User: The binder covers a patch of beta strands and neighbouring loops on a BACON domain-containing protein from Gordonia malaquae.

The target sequence is: MQAPHATDLEDLGLQVSHDVESPWVTTVTATNYVDESITVTWSTQEDFAWIQFSISETPRVEIYRDQVESLQFSRDPNGSLQIHISTRWPDTSGSTRITLDNRVIIRDSVTQSN

The starting minibinder is: MDEEEILEKALKAIEEYEKSGGKGFNIIATADGLSEDQVDRITDKLLVRSAKENKRAVKSIRRFLRYRQRILRRR

Predicted structure:
């Protein structure tokens, strides 16, 4: 699984933590000004990503992705946080894109390769 | 949310996992955190109520619930 280094995440202004018992498991949290937040937890050894969307610290939606190929974080020029999770299987590929700015938007897609 | 409701959501997530070919699942979360004992009980019930061919899905949901419990415990 390709994943960002802690310094890249800190440069984006993200809160980064590692699990004490499993240091290959990383959690980042980002919150907008209306208390919508995205927490992403991933494991580079187990190749999973778990996304938790919360409003005012109450979880509303949780997304779990297995067999993750890459996880990327970036900010566009207006400061919006972009999160891209890609998965690959023999017959399909998947993409989950999360935008966090004045609202959280989650987009999910699957492309068949057969 | 009580444990039976969480169990029903986990069973639906198994279906979603299998339909996606092992991509993953989505859960509408309505609970903050589960205790370690609650995760163990739910996992045991999933093993009993799940078909044997869903072994990979059960393993993935158990992993999700376990990391979720550990991560939320720290908050």
């Amino acid at each position: 699984m390709q994943a960002p280094h802690a310094t890249d995440l800190e440069d984006l202004g993200l809160q980064v933590s590692h699990d004490v018992e499993s240091p290959w498991v990383t959690t980042v949290t980002a919150t907008n000004y209306v208390d919508e937040s995205i927490t992403v937890t991933w494991s580079t050894q187990e190749d999973f990503a778990w996304i938790q969307f919360s409003i005012s610290e109450t979880p509303r939606v949780e997304i779990y992705r297995d067999q993750v190929e890459s996880l990327q974080f970036s900010r566009d020029p207006n400061g919006s946080l972009q999160i891209h999770i890609s998965t690959r299987w023999p017959d399909t590929s998947g993409s989950t894109r999360i935008t966090l700015d004045n609202r959280v938007i989650i987009r999910d897609s699957v492309t068949q390769s057969n | 949310m009580d444990e039976e409701e969480i169990l029903e959501k986990a069973l639906k997530a198994i279906e979603e996992y299998e339909k996606s070919g092992g991509k993953g699942f989505n859960i509408i979360a309505t609970a903050d955190g589960l205790s370690e004992d609650q995760v163990d009980r739910i996992t045991d019930k999933l093993l009993v109520r799940s078909a044997k061919e869903n072994k990979r899905a059960v393993k993935s949901i158990r992993r999700f619930l376990r990391y979720r419990q550990r991560i939320l415990r720290r908050r």

What lines that surface?

Model: Aromatic target residues, including F48, W50 and Y64, lie among acidic ones such as D19, E21, E62 and D66. All structures and binding outcomes here are computed, not measured. Each variant makes one swap in the binder and is compared with the baseline, the best design so far.

User: What does R74E do, in the fourth helix?

Model: Computed binding goes down sharply. R74 forms a salt bridge with target D19, and the variant has no reliable docked position. Glutamate probably turns that attraction into repulsion.

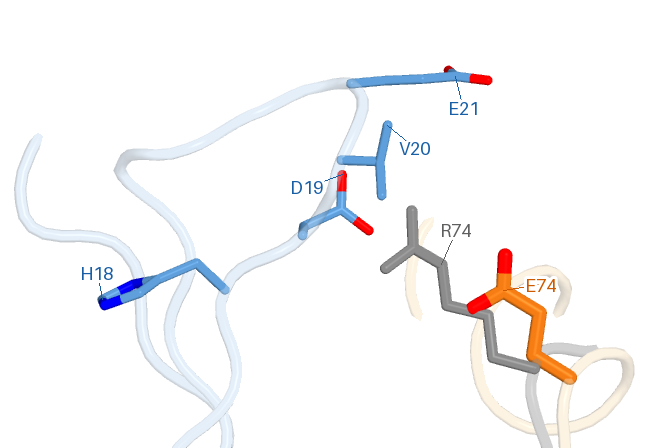
R74E near target D19 and E21, with the old side chain gray, the new one orange and target residues blue. Dashes in these pictures mark polar contacts in a single prediction; a bond that most other predictions lack is treated as absent in the text.

User: And R63K, in the same helix?

Model: It is predicted to be harmful. Arginine lies against the target's E46 and F48, hydrogen-bonds to its Y64 and pairs with its D66. Lysine keeps only the E46 contact, suggesting that charge alone cannot replace arginine's broad, flat tip.

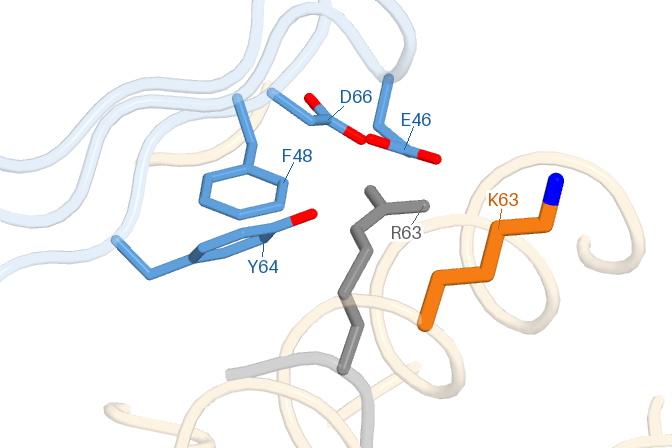
R63K with target E46, F48, Y64 and D66.

User: What about N26E, in the loop before the second helix?

Model: This is a poorer predicted binder. Asparagine hydrogen-bonds to target R65, whereas glutamate rests against target V61. Binder F25 also loses its backbone bond to R65, so the loop appears less well anchored.

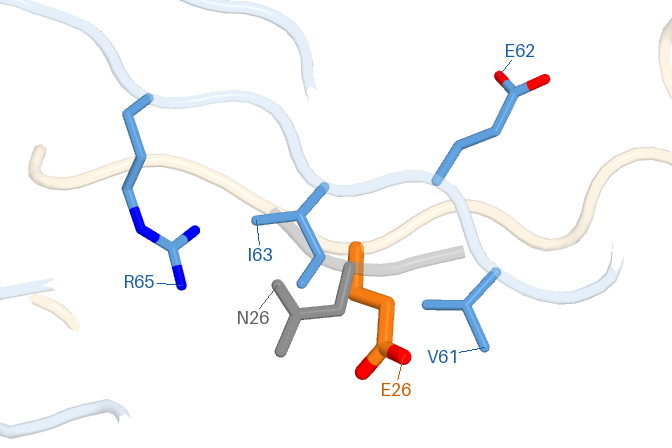
N26E with target V61, E62, I63 and R65.

User: How does A29V fare, in the second helix?

Model: It is predicted to be very harmful. Alanine nestles against target P59, R60 and E62, with a backbone bond to R60. Valine leaves the docking uncertain, perhaps because its branched side chain needs more room.

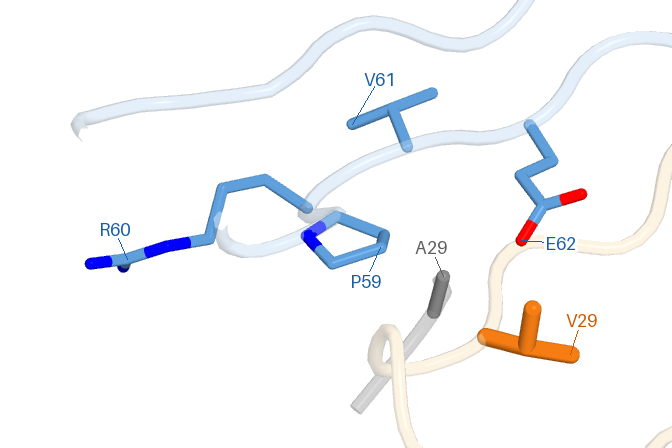
A29V overlaid on the baseline pose, by target P59, R60 and E62.

User: And F25V, in the loop?

Model: Computed binding goes down. Valine still touches target Y64, but phenylalanine's backbone bonds to target Y64 and R65 disappear, as does the bond from binder K23 to target D66. Binder S60 gains bonds to Y64, apparently too little to compensate.

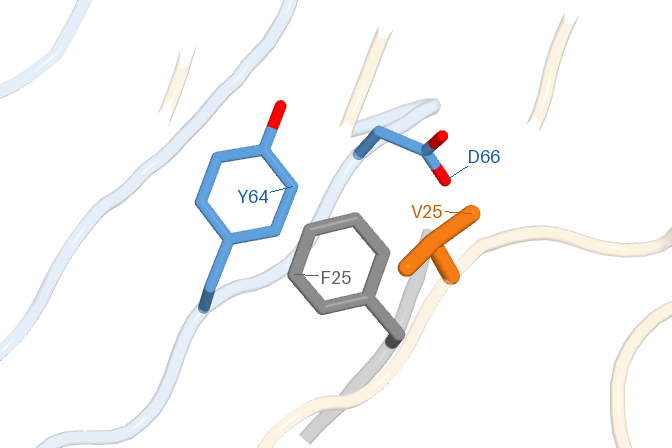
F25V by target Y64 and D66, with the old binder overlaid on the new pose.

User: What happens with R56S, in the fourth helix?

Model: The variant is a poorer predicted binder. Arginine only grazes target Q67, and serine makes no lasting contact. However, the binder shifts and loses backbone bonds to target D66 and E62, so the cost may be indirect.

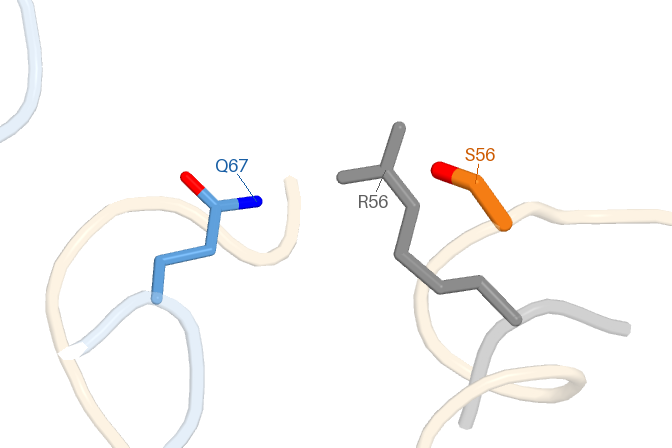
R56S near target Q67.

User: And L72W, further along that helix?

Model: It is predicted to be harmless, with binding about unchanged. Leucine brushes target Q52, while tryptophan reaches target P59. There seems to be room for a ring but no reward, and the baseline keeps leucine.

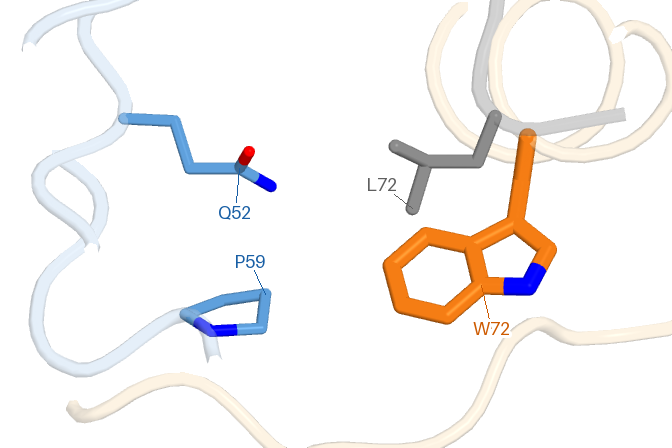
L72W with target Q52 and P59.

User: What of nearby R70H?

Model: Computed binding falls. Arginine makes salt bridges with target D19 and E21 and a hydrogen bond to target S22. Histidine, shorter and mostly neutral, scarcely reaches the two acids, which likely explains the loss.

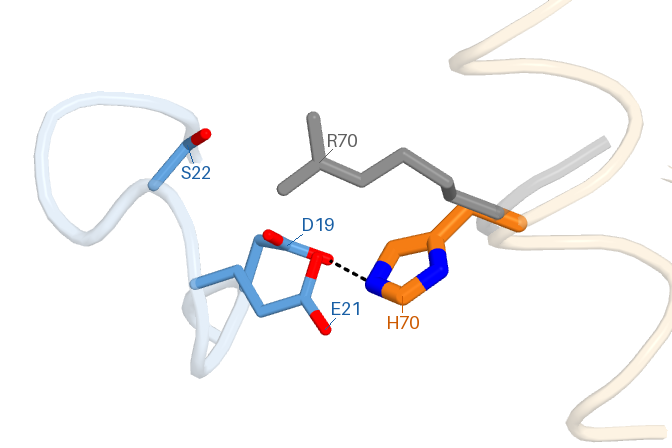
R70H with target D19, E21 and S22.

User: How about Y17W, in the first helix?

Model: It makes a much poorer predicted binder. Tyrosine leans on target D66 and hydrogen-bonds to it. With tryptophan, no convincing complex emerges; the missing hydroxyl or the larger ring could be responsible.

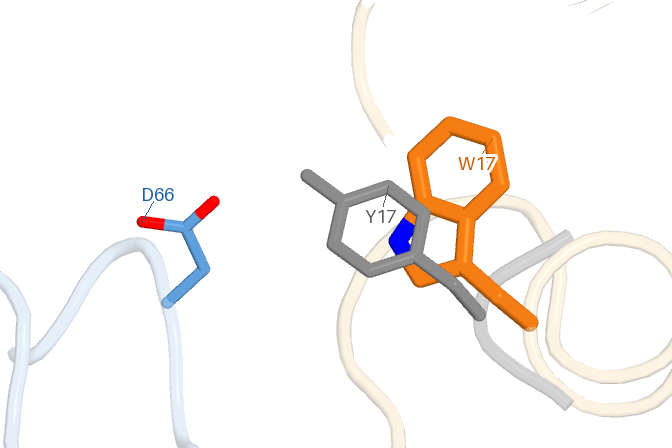
Y17W overlaid on the baseline pose, by target D66.

User: What does K23R do, in the loop?

Model: It is predicted to be helpful and joins the baseline. Lysine touches target W89 and makes a backbone bond to target D66. Arginine keeps both and adds, on the target, a salt bridge with D108, hydrogen bonds to T87, T96 and the S109 backbone, and packing against R65 and V110. That network seems to outweigh R65's like charge.

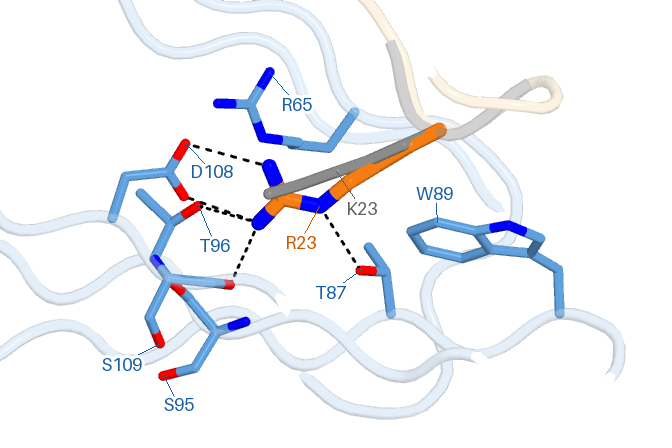
K23R with target R65, T87, W89, T96, D108 and S109.

User: And G24D, next door?

Model: Computed binding goes up, making K23R+G24D the baseline. Glycine skims target Y64 and R65, while aspartate has no stable contact, but the binder repositions. Binder Y17 and G21 now engage target W89, and binder I27 meets target Y64, though hydrogen bonds to target D66, Q67 and T87 are lost. Replacing flexible glycine may favor a different loop shape.

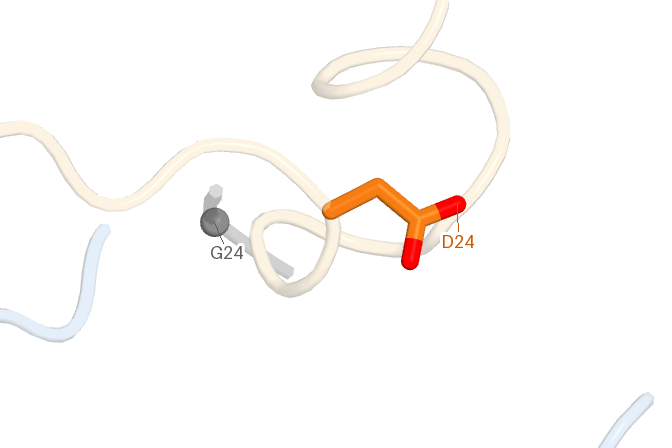
G24D, with the old binder overlaid on the new pose and no target residue close enough to draw.

User: What about I28V, in the second helix?

Model: The swap is predicted to be harmful. Isoleucine spans target E62, I63 and Y64, while valine reaches only E62. One carbon fewer seems to leave this spot underfilled.

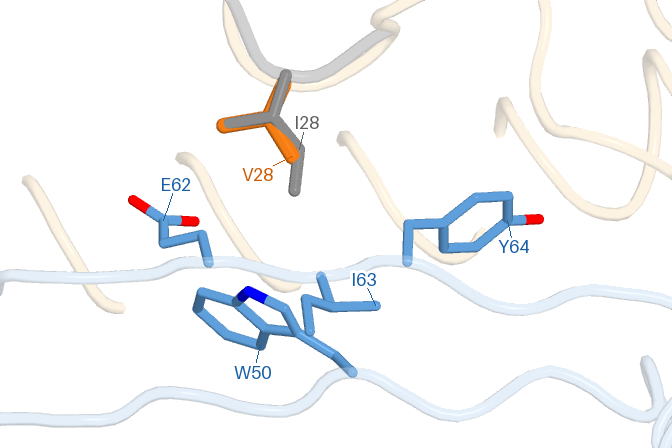
I28V with target W50, E62, I63 and Y64.

User: And I71T, in the fourth helix?

Model: Computed binding drops steeply. Isoleucine lightly touches target D19 and W50 in this pose, and threonine does pack against W50. However, binder I27 and I28 lose packing on target E62, I63 and Y64. The smaller, polar residue may unsettle the wider fit.

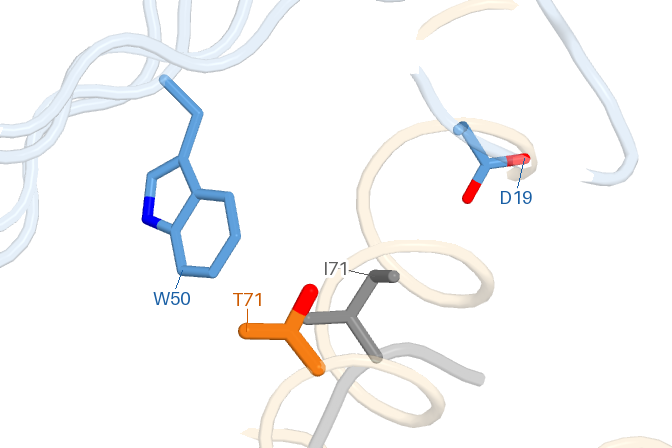
I71T with target D19 and W50.

User: How does binder F64L fare?

Model: It is a far poorer predicted binder. Phenylalanine sits among target F48, W50 and Y64, and with leucine the model finds no dependable placement. This aromatic cluster appears to need a ring opposite it.

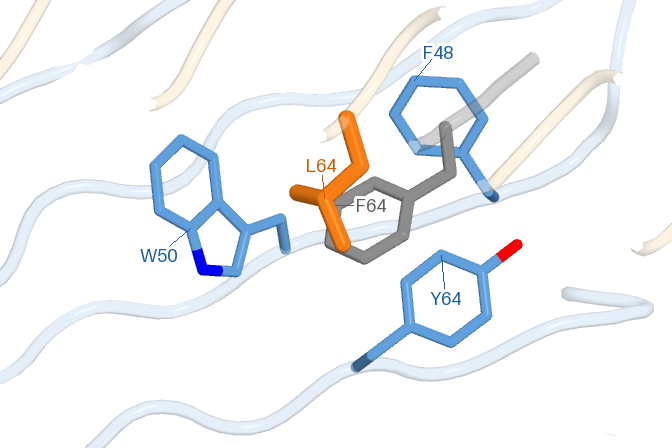
F64L with target F48, W50 and Y64.

User: What about F25L, in the loop?

Model: This is a better predicted binder, so the baseline becomes K23R+G24D+F25L. Neither side chain holds a contact with the target in this pose, so contacts do not explain the gain. Valine was tried here in a different pose, which limits the comparison.

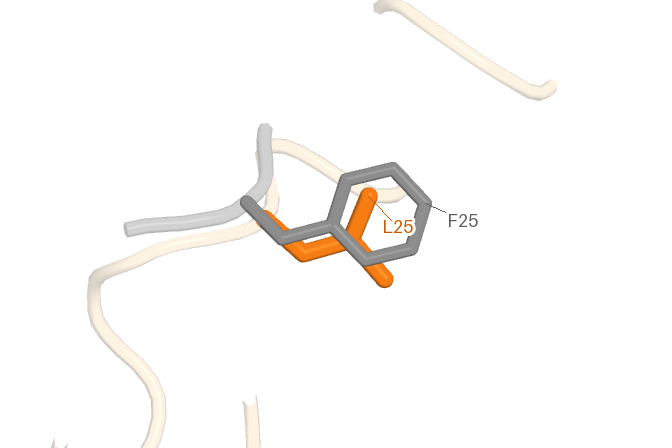
F25L, with no target residue close enough to draw.

User: And N26R beside it?

Model: It is predicted to be strongly harmful. Neither residue has a persistent target contact, though packing on target Y64 passes from binder I27 to L25. Since glutamate also did worse here, asparagine may matter for the loop's shape.

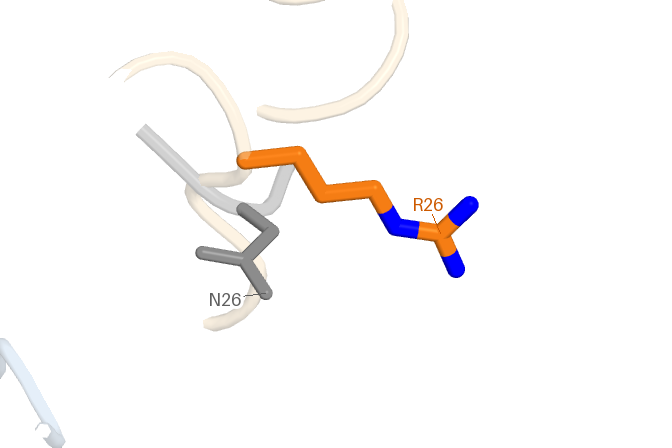
N26R, with no target residue in drawing range.

User: What does A29I do, in the second helix?

Model: Computed binding goes far down. Alanine no longer makes regular contact with the target, yet isoleucine leaves the complex poorly defined. As with valine, branched bulk may disturb the helix or its packing within the binder.

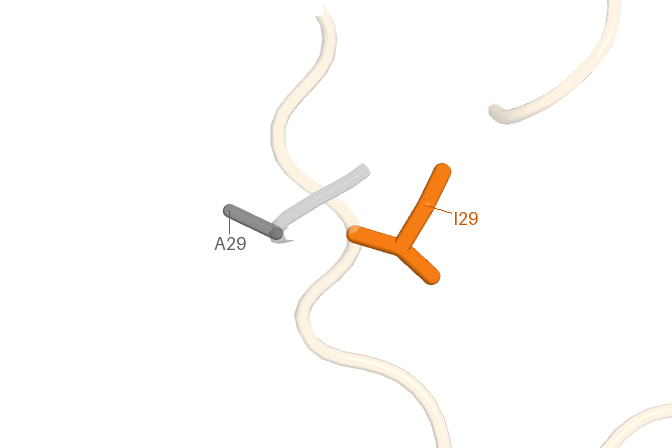
A29I overlaid on the baseline pose, with no target residue near enough to show.

User: And A31V, in the same helix?

Model: The result is a much poorer predicted binder. Neither residue stays in touch with the target. The one contact lost is a like-charge approach between binder D32 and target E62, which does not account for the drop.

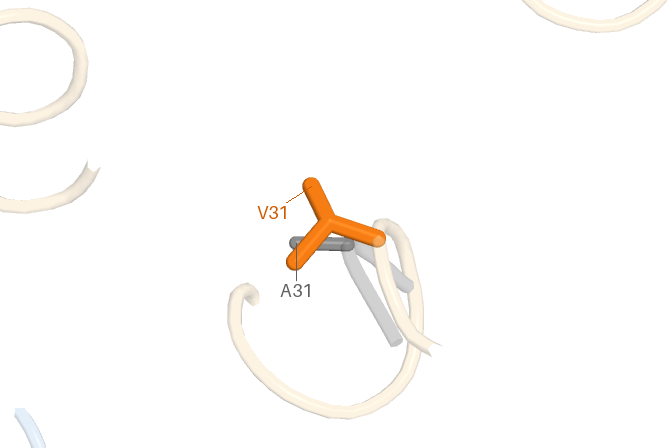
A31V, with no target residue close enough to show.

User: What happens with R23K, in the loop?

Model: It is predicted to be very harmful. Arginine pairs with target D108 and lies against target V110, whereas lysine only brushes target T92. Binder I71 also loses its hold on target W50. Arginine thus wins in both settings, probably because it reaches D108.

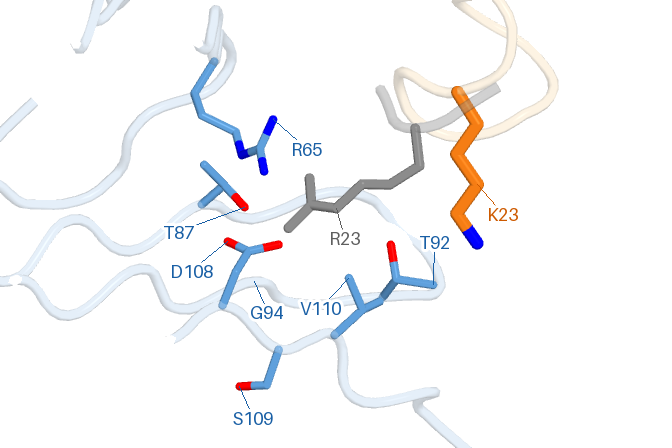
R23K with target R65, T92, D108 and V110.

User: Which design is best overall?

Model: K23R+G24D+F25L is a far better predicted binder than the start, with a confidently modelled interface.

Its sequence is: MDEEEILEKALKAIEEYEKSGGRDLNIIATADGLSEDQVDRITDKLLVRSAKENKRAVKSIRRFLRYRQRILRRR

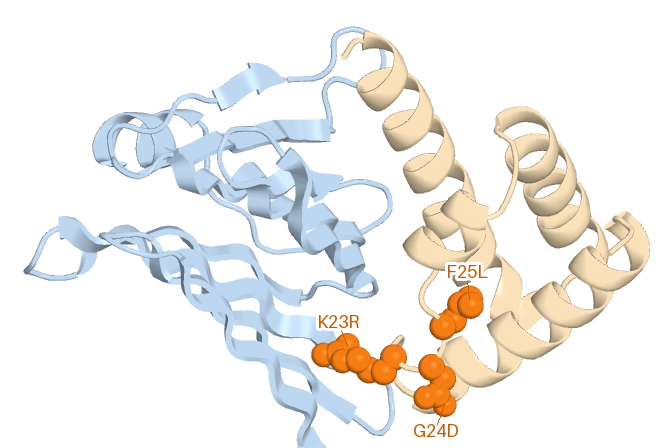
The final complex, with the target pale blue, the binder pale orange and the changed side chains as orange spheres.

User: So what does this target want from a binder?

Model: The predictions favor an aromatic and hydrophobic centre flanked by arginines. Binder F64 supplies a ring for target F48, W50 and Y64, supported by the binder's Y67 and its isoleucines at 27, 28 and 71. Binder Y17 hydrogen-bonds to target D66 and rests on target W89.

Around that centre, binder R23 pairs with target D108, binder R56 with target D66, binder R63 with target E46, binder R68 with target E62, and binder R70 with target D19 and E21. In the binder's loop, the predictions prefer aspartate at 24, leucine at 25 and asparagine at 26, although none holds the target directly.

They disfavor replacing the binder's arginines at 23, 56, 63 or 70, putting an acid at 74, shrinking 28, 64 or 71, placing tryptophan at 17, and exchanging the alanines at 29 and 31 for branched side chains.